Interviewer: The target is a bacterial GFA family protein, possibly just one domain: MSRFPLEGGCHCGAVRYVLHKPALSVQHCHCERCRKMTGCMFGTGAVVQRDGVTITGEGNLTAYRSSATFPEMFCKTCGCHLFAYEDSEPTLMYVSAATLDGGAHPGHPPDKESHVYMRSKAQWDRTADDLIKYSTTSPDEIITGLQKAELLDRQ

The starting design is a 66-residue minibinder: GFYFLYMLNHLPPDERVDTLELLRELSEKYGFPRIAARAAEAIANPDDPAVVERARETTIRIMRGN

Predicted complex (target, then binder):
């Protein structure tokens, strides 16, 4: 288990961050977009609470907008992909978990790590770990949201 | 539901259809016909960003209890 807070940042050091709370979940996403955004076999995003992240050097972030609501944030000096936001979820954000110093574990629960969009994985990728692997997204994210909506309707 | 909502707008049409089918199927099962109808519209019009966004917005509103 990692000892908090954790630190991370881009390769050149112009953007740094402190993660004060454990990540809620981690997804290793094999979709084509994630592969092209990172230049890697998959992208590894940690879902974190925004109030648990302190960013230094925010002026060195540049945005790539593939949609009106989803800026991807890079260090404009070295190109490192660091963060992503979903505007409809104002309390949450993604951190590119591989940018944690020393390759530190982001602190998420063991059952909250998965591979997603395996249907789009690179043909020569040899992912062989024992993590749960979904063809697209985890159904549990949808089921949990619908169950919460059902409970709210009854109250 | 953060990852799944994030990915609906970022995926190419052929990839998002599979996620929308899962949403439609589960929404029918759990008794949310408005989400299911919006997902079905987006499946039928996968290249129309406005239709996909309407499905996402309806889902967000209902899951938040608004």
């Amino acid at each position: 288990m990692s000892r908090f807070p954790l630190e991370g940042g881009c390769h050149c050091g112009a953007v740094r961050y402190v993660l004060h709370k454990p990540a809620l979940s981690v997804q290793h996403c094999h979709c084509e977009r994630c592969r092209k955004m990172t230049g890697c076999m998959f992208g590894t995003g940690a879902v974190v609470q925004r109030d648990g992240v302190t960013i230094t050097g925010e002026g060195n972030l540049t945005a790539y907008r593939s949609s009106a609501t989803f800026p991807e944030m890079f260090c404009k000096t070295c190109g490192c992909h660091l963060f992503a936001y979903e505007d409809s979820e104002p309390t949450l954000m993604y951190v590119s978990a591989a940018t944690l110093d020393g390759g530190a574990h982001p602190g998420h629960p063991p059952d909250k790590e998965s591979h997603v969009y395996m249907r789009s994985k690179a043909q020569w990728d040899r992912t062989a770990d024992d993590l749960i692997k979904y063809s697209t997204t985890s159904p549990d994210e949808i089921i949990t949201g619908l169950q919460k909506a059902e409970l709210l309707d009854r109250q | 539901g953060f990852y799944f909502l994030y990915m609906l707008n970022h995926l190419p049409p052929d990839e998002r259809v599979d996620t929308l089918e899962l949403l439609r199927e589960l929404s029918e099962k759990y008794g949310f016909p408005r989400i299911a109808a919006r997902a079905a519209e987006a499946i039928a019009n996968p290249d129309d960003p406005a239709v996909v966004e309407r499905a996402r917005e309806t889902t967000i509103r209902i899951m938040r209890g608004n």

Where does it sit?

Designer: Its first helix lies against the target's C29, F70 and Y94. Its second runs past target residues Y117 and R119 to a helix bearing P139, I142 and L146, while its fourth reaches target S88. All structures and binding outcomes here are computed, and none is measured.

Interviewer: Take Y6→D with L26→T. Y6 touches the target's F70, A84 and Y94 and hydrogen-bonds to E72; L26 touches P139, I142 and I143. Should I expect a boost in binding?

Designer: No, expect a decline, with no reliable pose. Both replacements put smaller, polar groups against greasy surfaces, so either could be responsible.

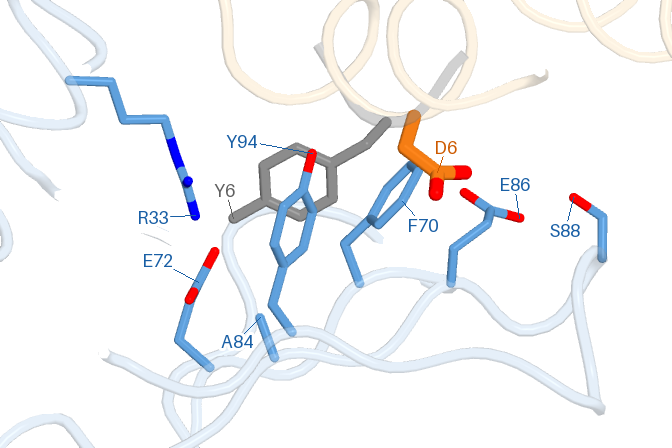
Y6→D laid onto the earlier pose near target F70, E72 and Y94, with the old side chain gray, the new orange and target residues blue. Only one of the repeated predictions is pictured each time, with dashes for its possible hydrogen bonds; the text follows the consensus of the predictions, so the two can differ.

Interviewer: What about F4→Y with Y6→F? F4 rests on the target's T137 and I142, its backbone bonded to E141, and Y6 lies against F70. Is the pair likely to hurt?

Designer: No, it should help, and it becomes the running best. Y4 lies against target T137, E141 and I142, and F6 against R33, S67 and F70. Keeping both rings may preserve packing, but neither replacement earns separate credit.

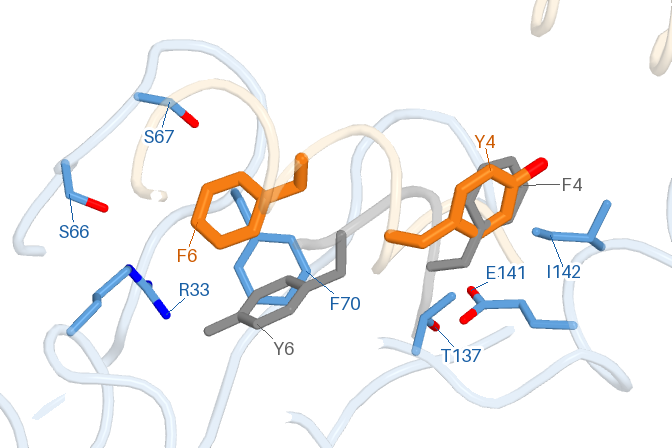
F4→Y and Y6→F among target R33, F70, T137 and I142.

Interviewer: Y3 touches the target's C29 and F70, with a backbone hydrogen bond to E141. True or false: Y3→F would outperform the running best.

Designer: False, it is predicted to underperform. F3 gives up those contacts for target Y94, so the ring may settle less favorably.

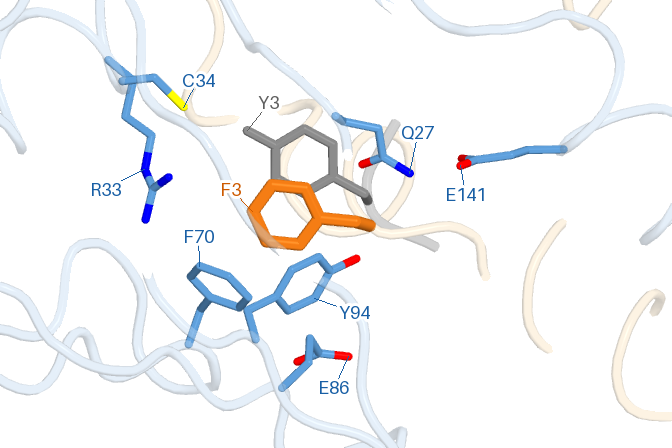
Y3→F near target F70, Y94 and E141.

Interviewer: Now Y3→M at that same spot, plus F6→Y, where F6 meets the target's R33, S67 and F70. Tighter or looser?

Designer: Neither; predicted binding is about equal, so the running best stays. M3 touches target F70 and Y94, its backbone bonded to E86, while Y6 touches T69, F70 and E86. A hydroxyl at position 3 seems dispensable, at least in this pairing.

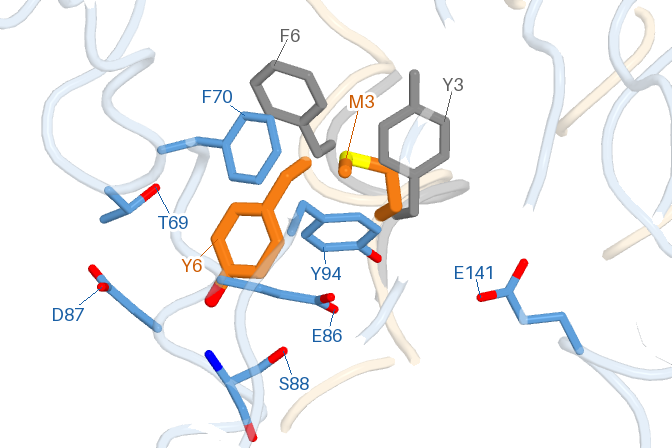
Y3→M and F6→Y around target T69, F70, E86 and Y94.

Interviewer: H10 leans on the target's R33 and S66. Should I expect H10→E to improve binding?

Designer: No, expect no change, and H10 stays. E10 forms a salt bridge with target R33 and hydrogen bonds to S66 and S67. Meanwhile the binder's Y4 leaves target I142 and F6 leaves F70, perhaps cancelling the gain.

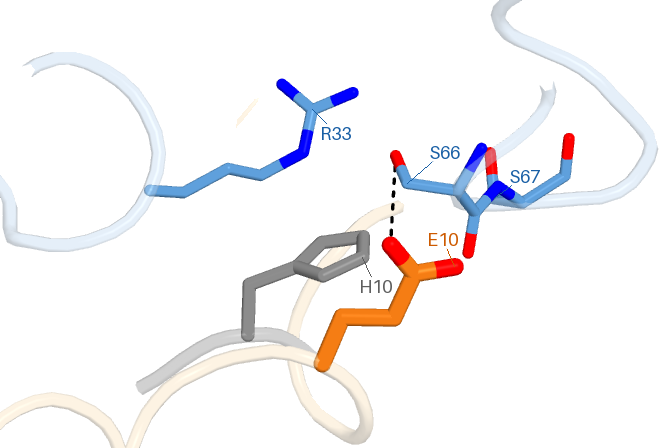
H10→E beside target R33, S66 and S67.

Interviewer: F2 touches the target's E89, and its backbone bonds to E86 and E141. Is F2→I likely to hurt?

Designer: Yes, it likely does. I2 only grazes target E89 and E141, without those bonds. A branched side chain may position the binder's tip less well.

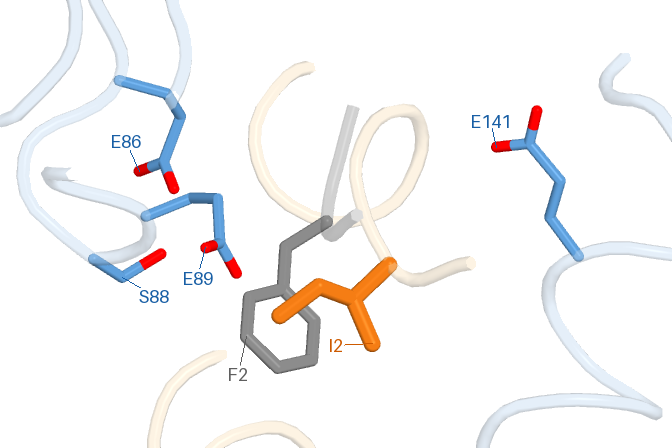
F2→I near target E86, E89 and E141.

Interviewer: H10 still meets the target's R33 and S66, and R64 bonds to the backbone of S88. True or false: H10→A with R64→H would beat the running best.

Designer: True, by prediction, and both carry forward. A10 keeps the same neighbors, and H64 hydrogen-bonds to target E89. The binder's Y3 gains a bond to target R33, possibly because alanine leaves room, though this pair alone cannot apportion credit.

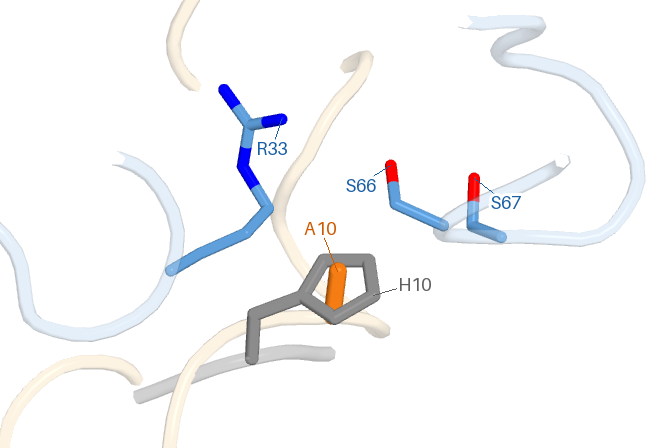
H10→A next to target R33, S66 and S67.

Interviewer: D14 forms a salt bridge with the target's R119, and L26 sits on P139, I142 and I143. Does D14→N with L26→F bind more tightly or more loosely?

Designer: Far more loosely, the prediction says, and no dependable pose emerges. Losing the charge, crowding the target helix with a ring, or both could explain it.

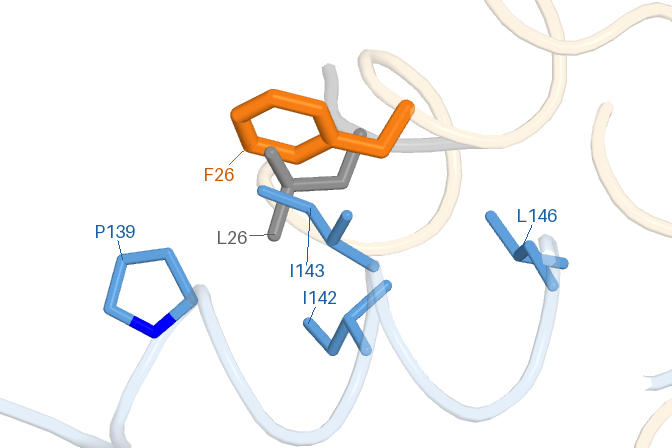
L26→F against target P139, I142, I143 and L146.

Interviewer: L22 rests on the target's P139 and I142. Should I expect a boost from L22→N?

Designer: No, expect a steep decline, with the pose left uncertain. Those nonpolar target residues offer an amide little to bond with, so leucine's greasy contact probably matters greatly.

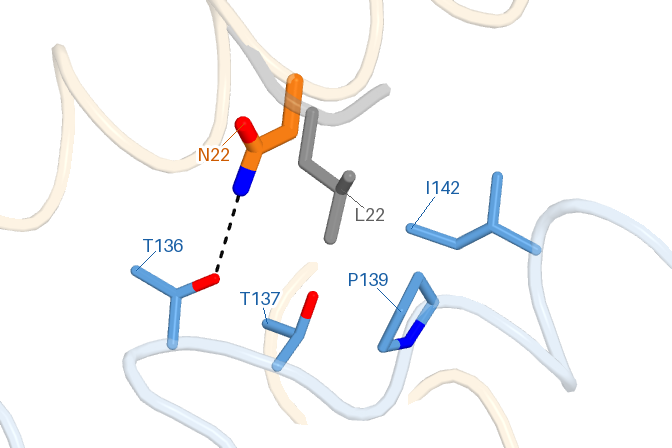
L22→N facing target P139 and I142.

Interviewer: I62 just brushes the target's A149. Is I62→D likely to hurt?

Designer: Yes, binding is predicted to weaken. D62 brushes the same residue, so contacts don't explain it. Aspartate might destabilize the binder's own helix.

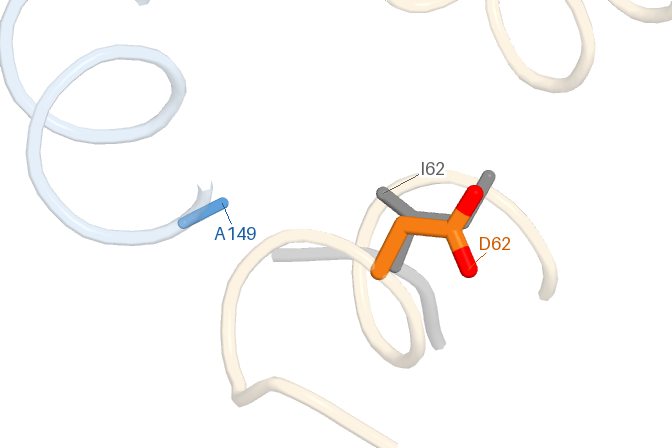
I62→D near target A149.

Interviewer: H64 hydrogen-bonds to the target's E89. True or false: restoring arginine with H64→R would outperform the running best.

Designer: True, it should, and it is kept. R64 bonds to the side chain and backbone of target S88 and forms a salt bridge with E89, which plausibly suits a long, positive side chain. This also isolates H10→A as a predicted gain, since it is now the only difference from the design before that pair.

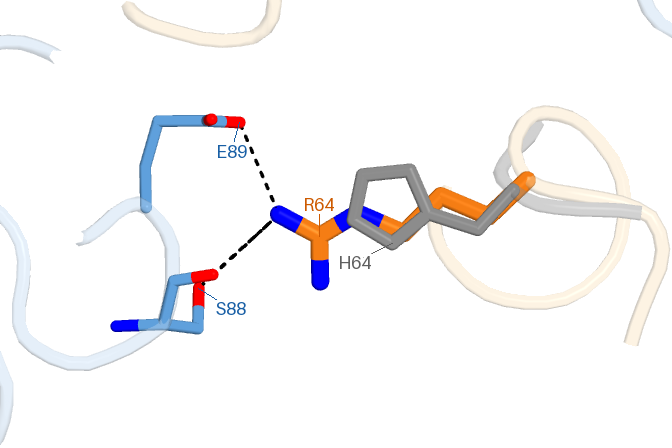
H64→R with target S88 and E89.

Interviewer: M7 touches the target's R33 and Y117, while G65 skims L152. Is M7→F with G65→S tighter or looser?

Designer: Looser, as modelled. F7 keeps target R33 but loses Y117, and S65 still skims L152. A rigid ring may fit worse than flexible methionine, though the serine could contribute.

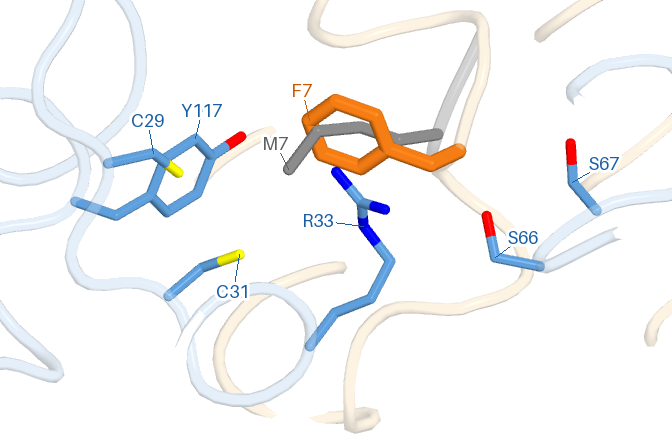
M7→F among target C31, R33 and Y117.

Interviewer: S27 hardly reaches the target's L146. Should I expect S27→E to boost binding?

Designer: No, expect a large decline. E27 presses against L146, while the binder's Y4 loses target I142, M7 loses Y117 and A10 loses R33. A longer, charged group beside leucine may disturb the wider fit.

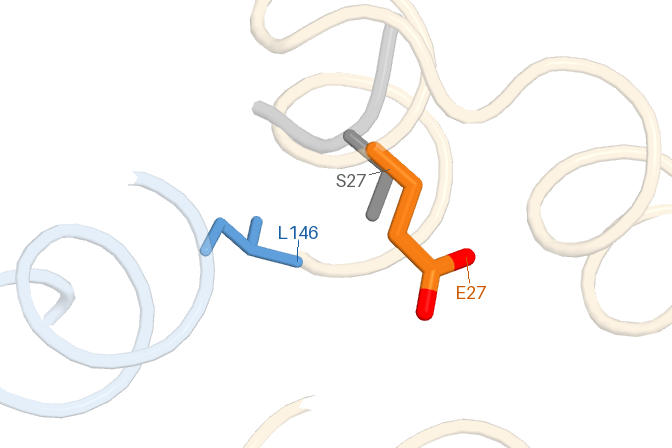
S27→E beside target L146.

Interviewer: Y4 lies on the target's T137, E141 and I142, and L22 on P139 and I142. Is Y4→F with L22→F likely to hurt?

Designer: Yes, it likely does. Both keep their neighbors, and F4 adds a backbone bond to target E141, but the binder's L26 loses target I143. Extra bulk at 22 may displace it, though the missing hydroxyl could also matter.

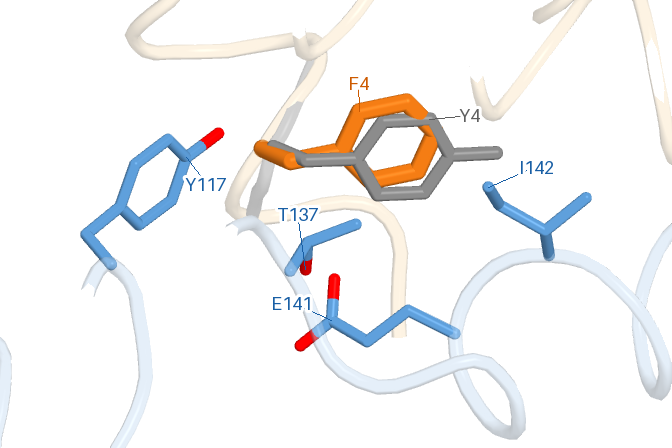
Y4→F near target T137, E141 and I142.

Interviewer: P12, in a loop, touches the target's E32. True or false: P12→M would outperform the running best.

Designer: True, it is predicted to, and it carries forward. M12 still touches E32, but the binder's E15 no longer sits close to that like charge, and Y3 regains target C29. Replacing proline may let the loop relax and ease the repulsion.

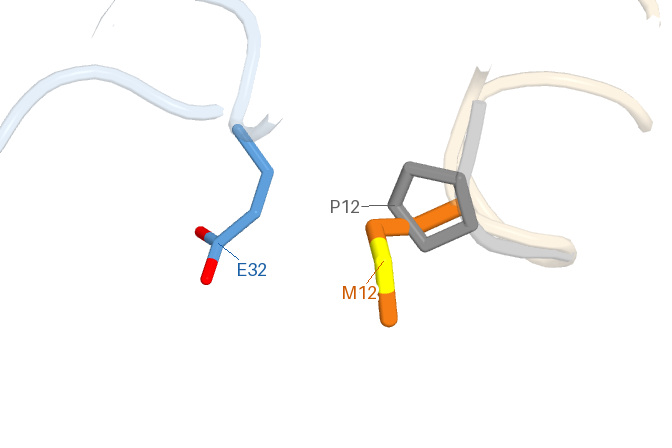
P12→M beside target E32.

Interviewer: N9 makes only glancing contact with the target's S67. Does N9→F bind more tightly or more loosely?

Designer: Much more loosely, by prediction. F9 finds no stable partner, while the binder's Y3 loses target C29 and R33, and M7 loses C31. The ring may unsettle the first helix indirectly.

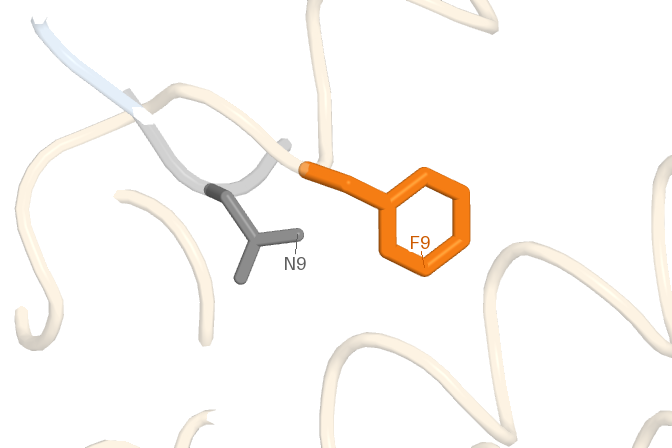
N9→F with the old binder laid onto the new pose and no target residue close enough to draw.

Interviewer: D18 forms a salt bridge with the target's R119, and I62 grazes A149. Should I expect a boost from D18→N with I62→L?

Designer: No, expect a decline. N18 holds R119 by a neutral hydrogen bond, and L62 still grazes A149. The binder's L26 also loses target I143, and Y30 loses L146. The missing charge is a plausible cause, but it isn't isolated.

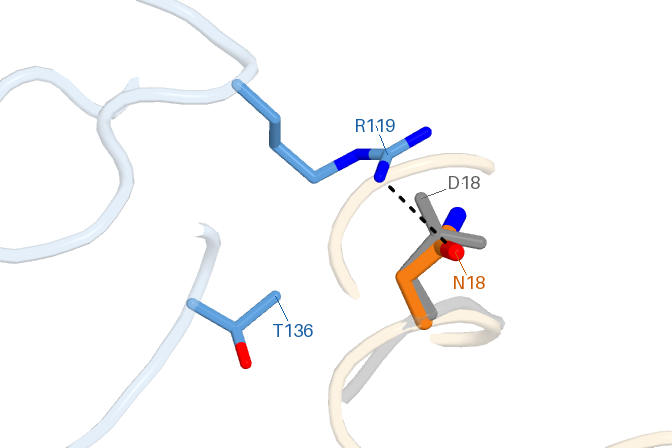
D18→N near target R119 and T136.

Interviewer: E15 touches the target's C31 and bonds to S120 and the backbone of E32. F32 lies on target L146, A149 and E150. Is E15→Q with F32→H likely to hurt?

Designer: Yes, a large loss is predicted, and the pose shifts. Q15 trades its contacts for target Y117, while H32 keeps its neighbors and bonds to the backbone of L146. The binder's Y3 loses target C29, R33 and Y94. Either the broken hydrogen bonds or the more polar ring could drive the shift.

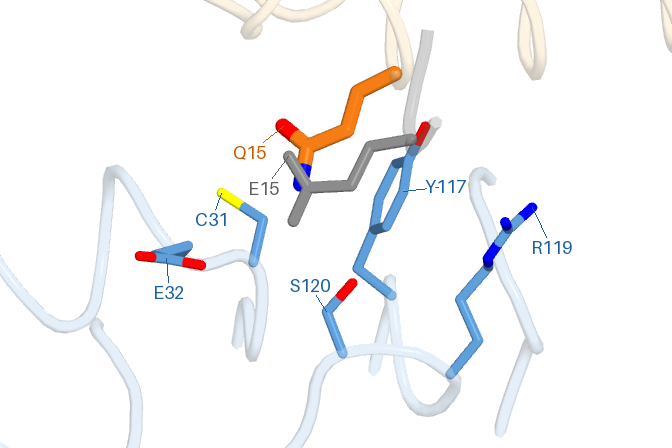
E15→Q among target C31, E32, Y117 and S120.

Interviewer: Which design is best overall?

Designer: The one carrying F4→Y, Y6→F, H10→A and P12→M. It is predicted to bind far better than the start, with a confidently modelled interface: GFYYLFMLNALMPDERVDTLELLRELSEKYGFPRIAARAAEAIANPDDPAVVERARETTIRIMRGN

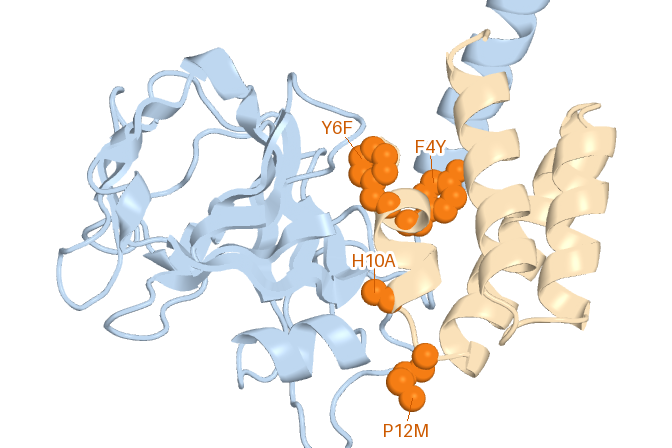
The final complex, with the target pale blue, the binder pale orange and side chains that differ from the start as orange spheres.

Interviewer: What does this target want from a binder?

Designer: The predictions favor nonpolar coverage of the target's P139, I142, I143 and L146 by the binder's L22, L23, L26, Y30, F32 and M63, with leucine at 22 the clearest case. At the first helix, they favor aromatic Y3 and F6 against target F70 and Y94, Y4 against I142, flexible M7 and small A10, then methionine over proline at loop position 12.

Around that packing, they favor the binder's R64 reaching target S88 and E89. Acidic D14 and D18 beside target R119, and E15 bonded to S120, also look worth keeping, though each is only replaced as part of a pair.

They disfavor asparagine at binder position 22, acids at 27 and 62, isoleucine at 2, and phenylalanine at 3 or 9. Even positions that scarcely meet the target can be costly to change.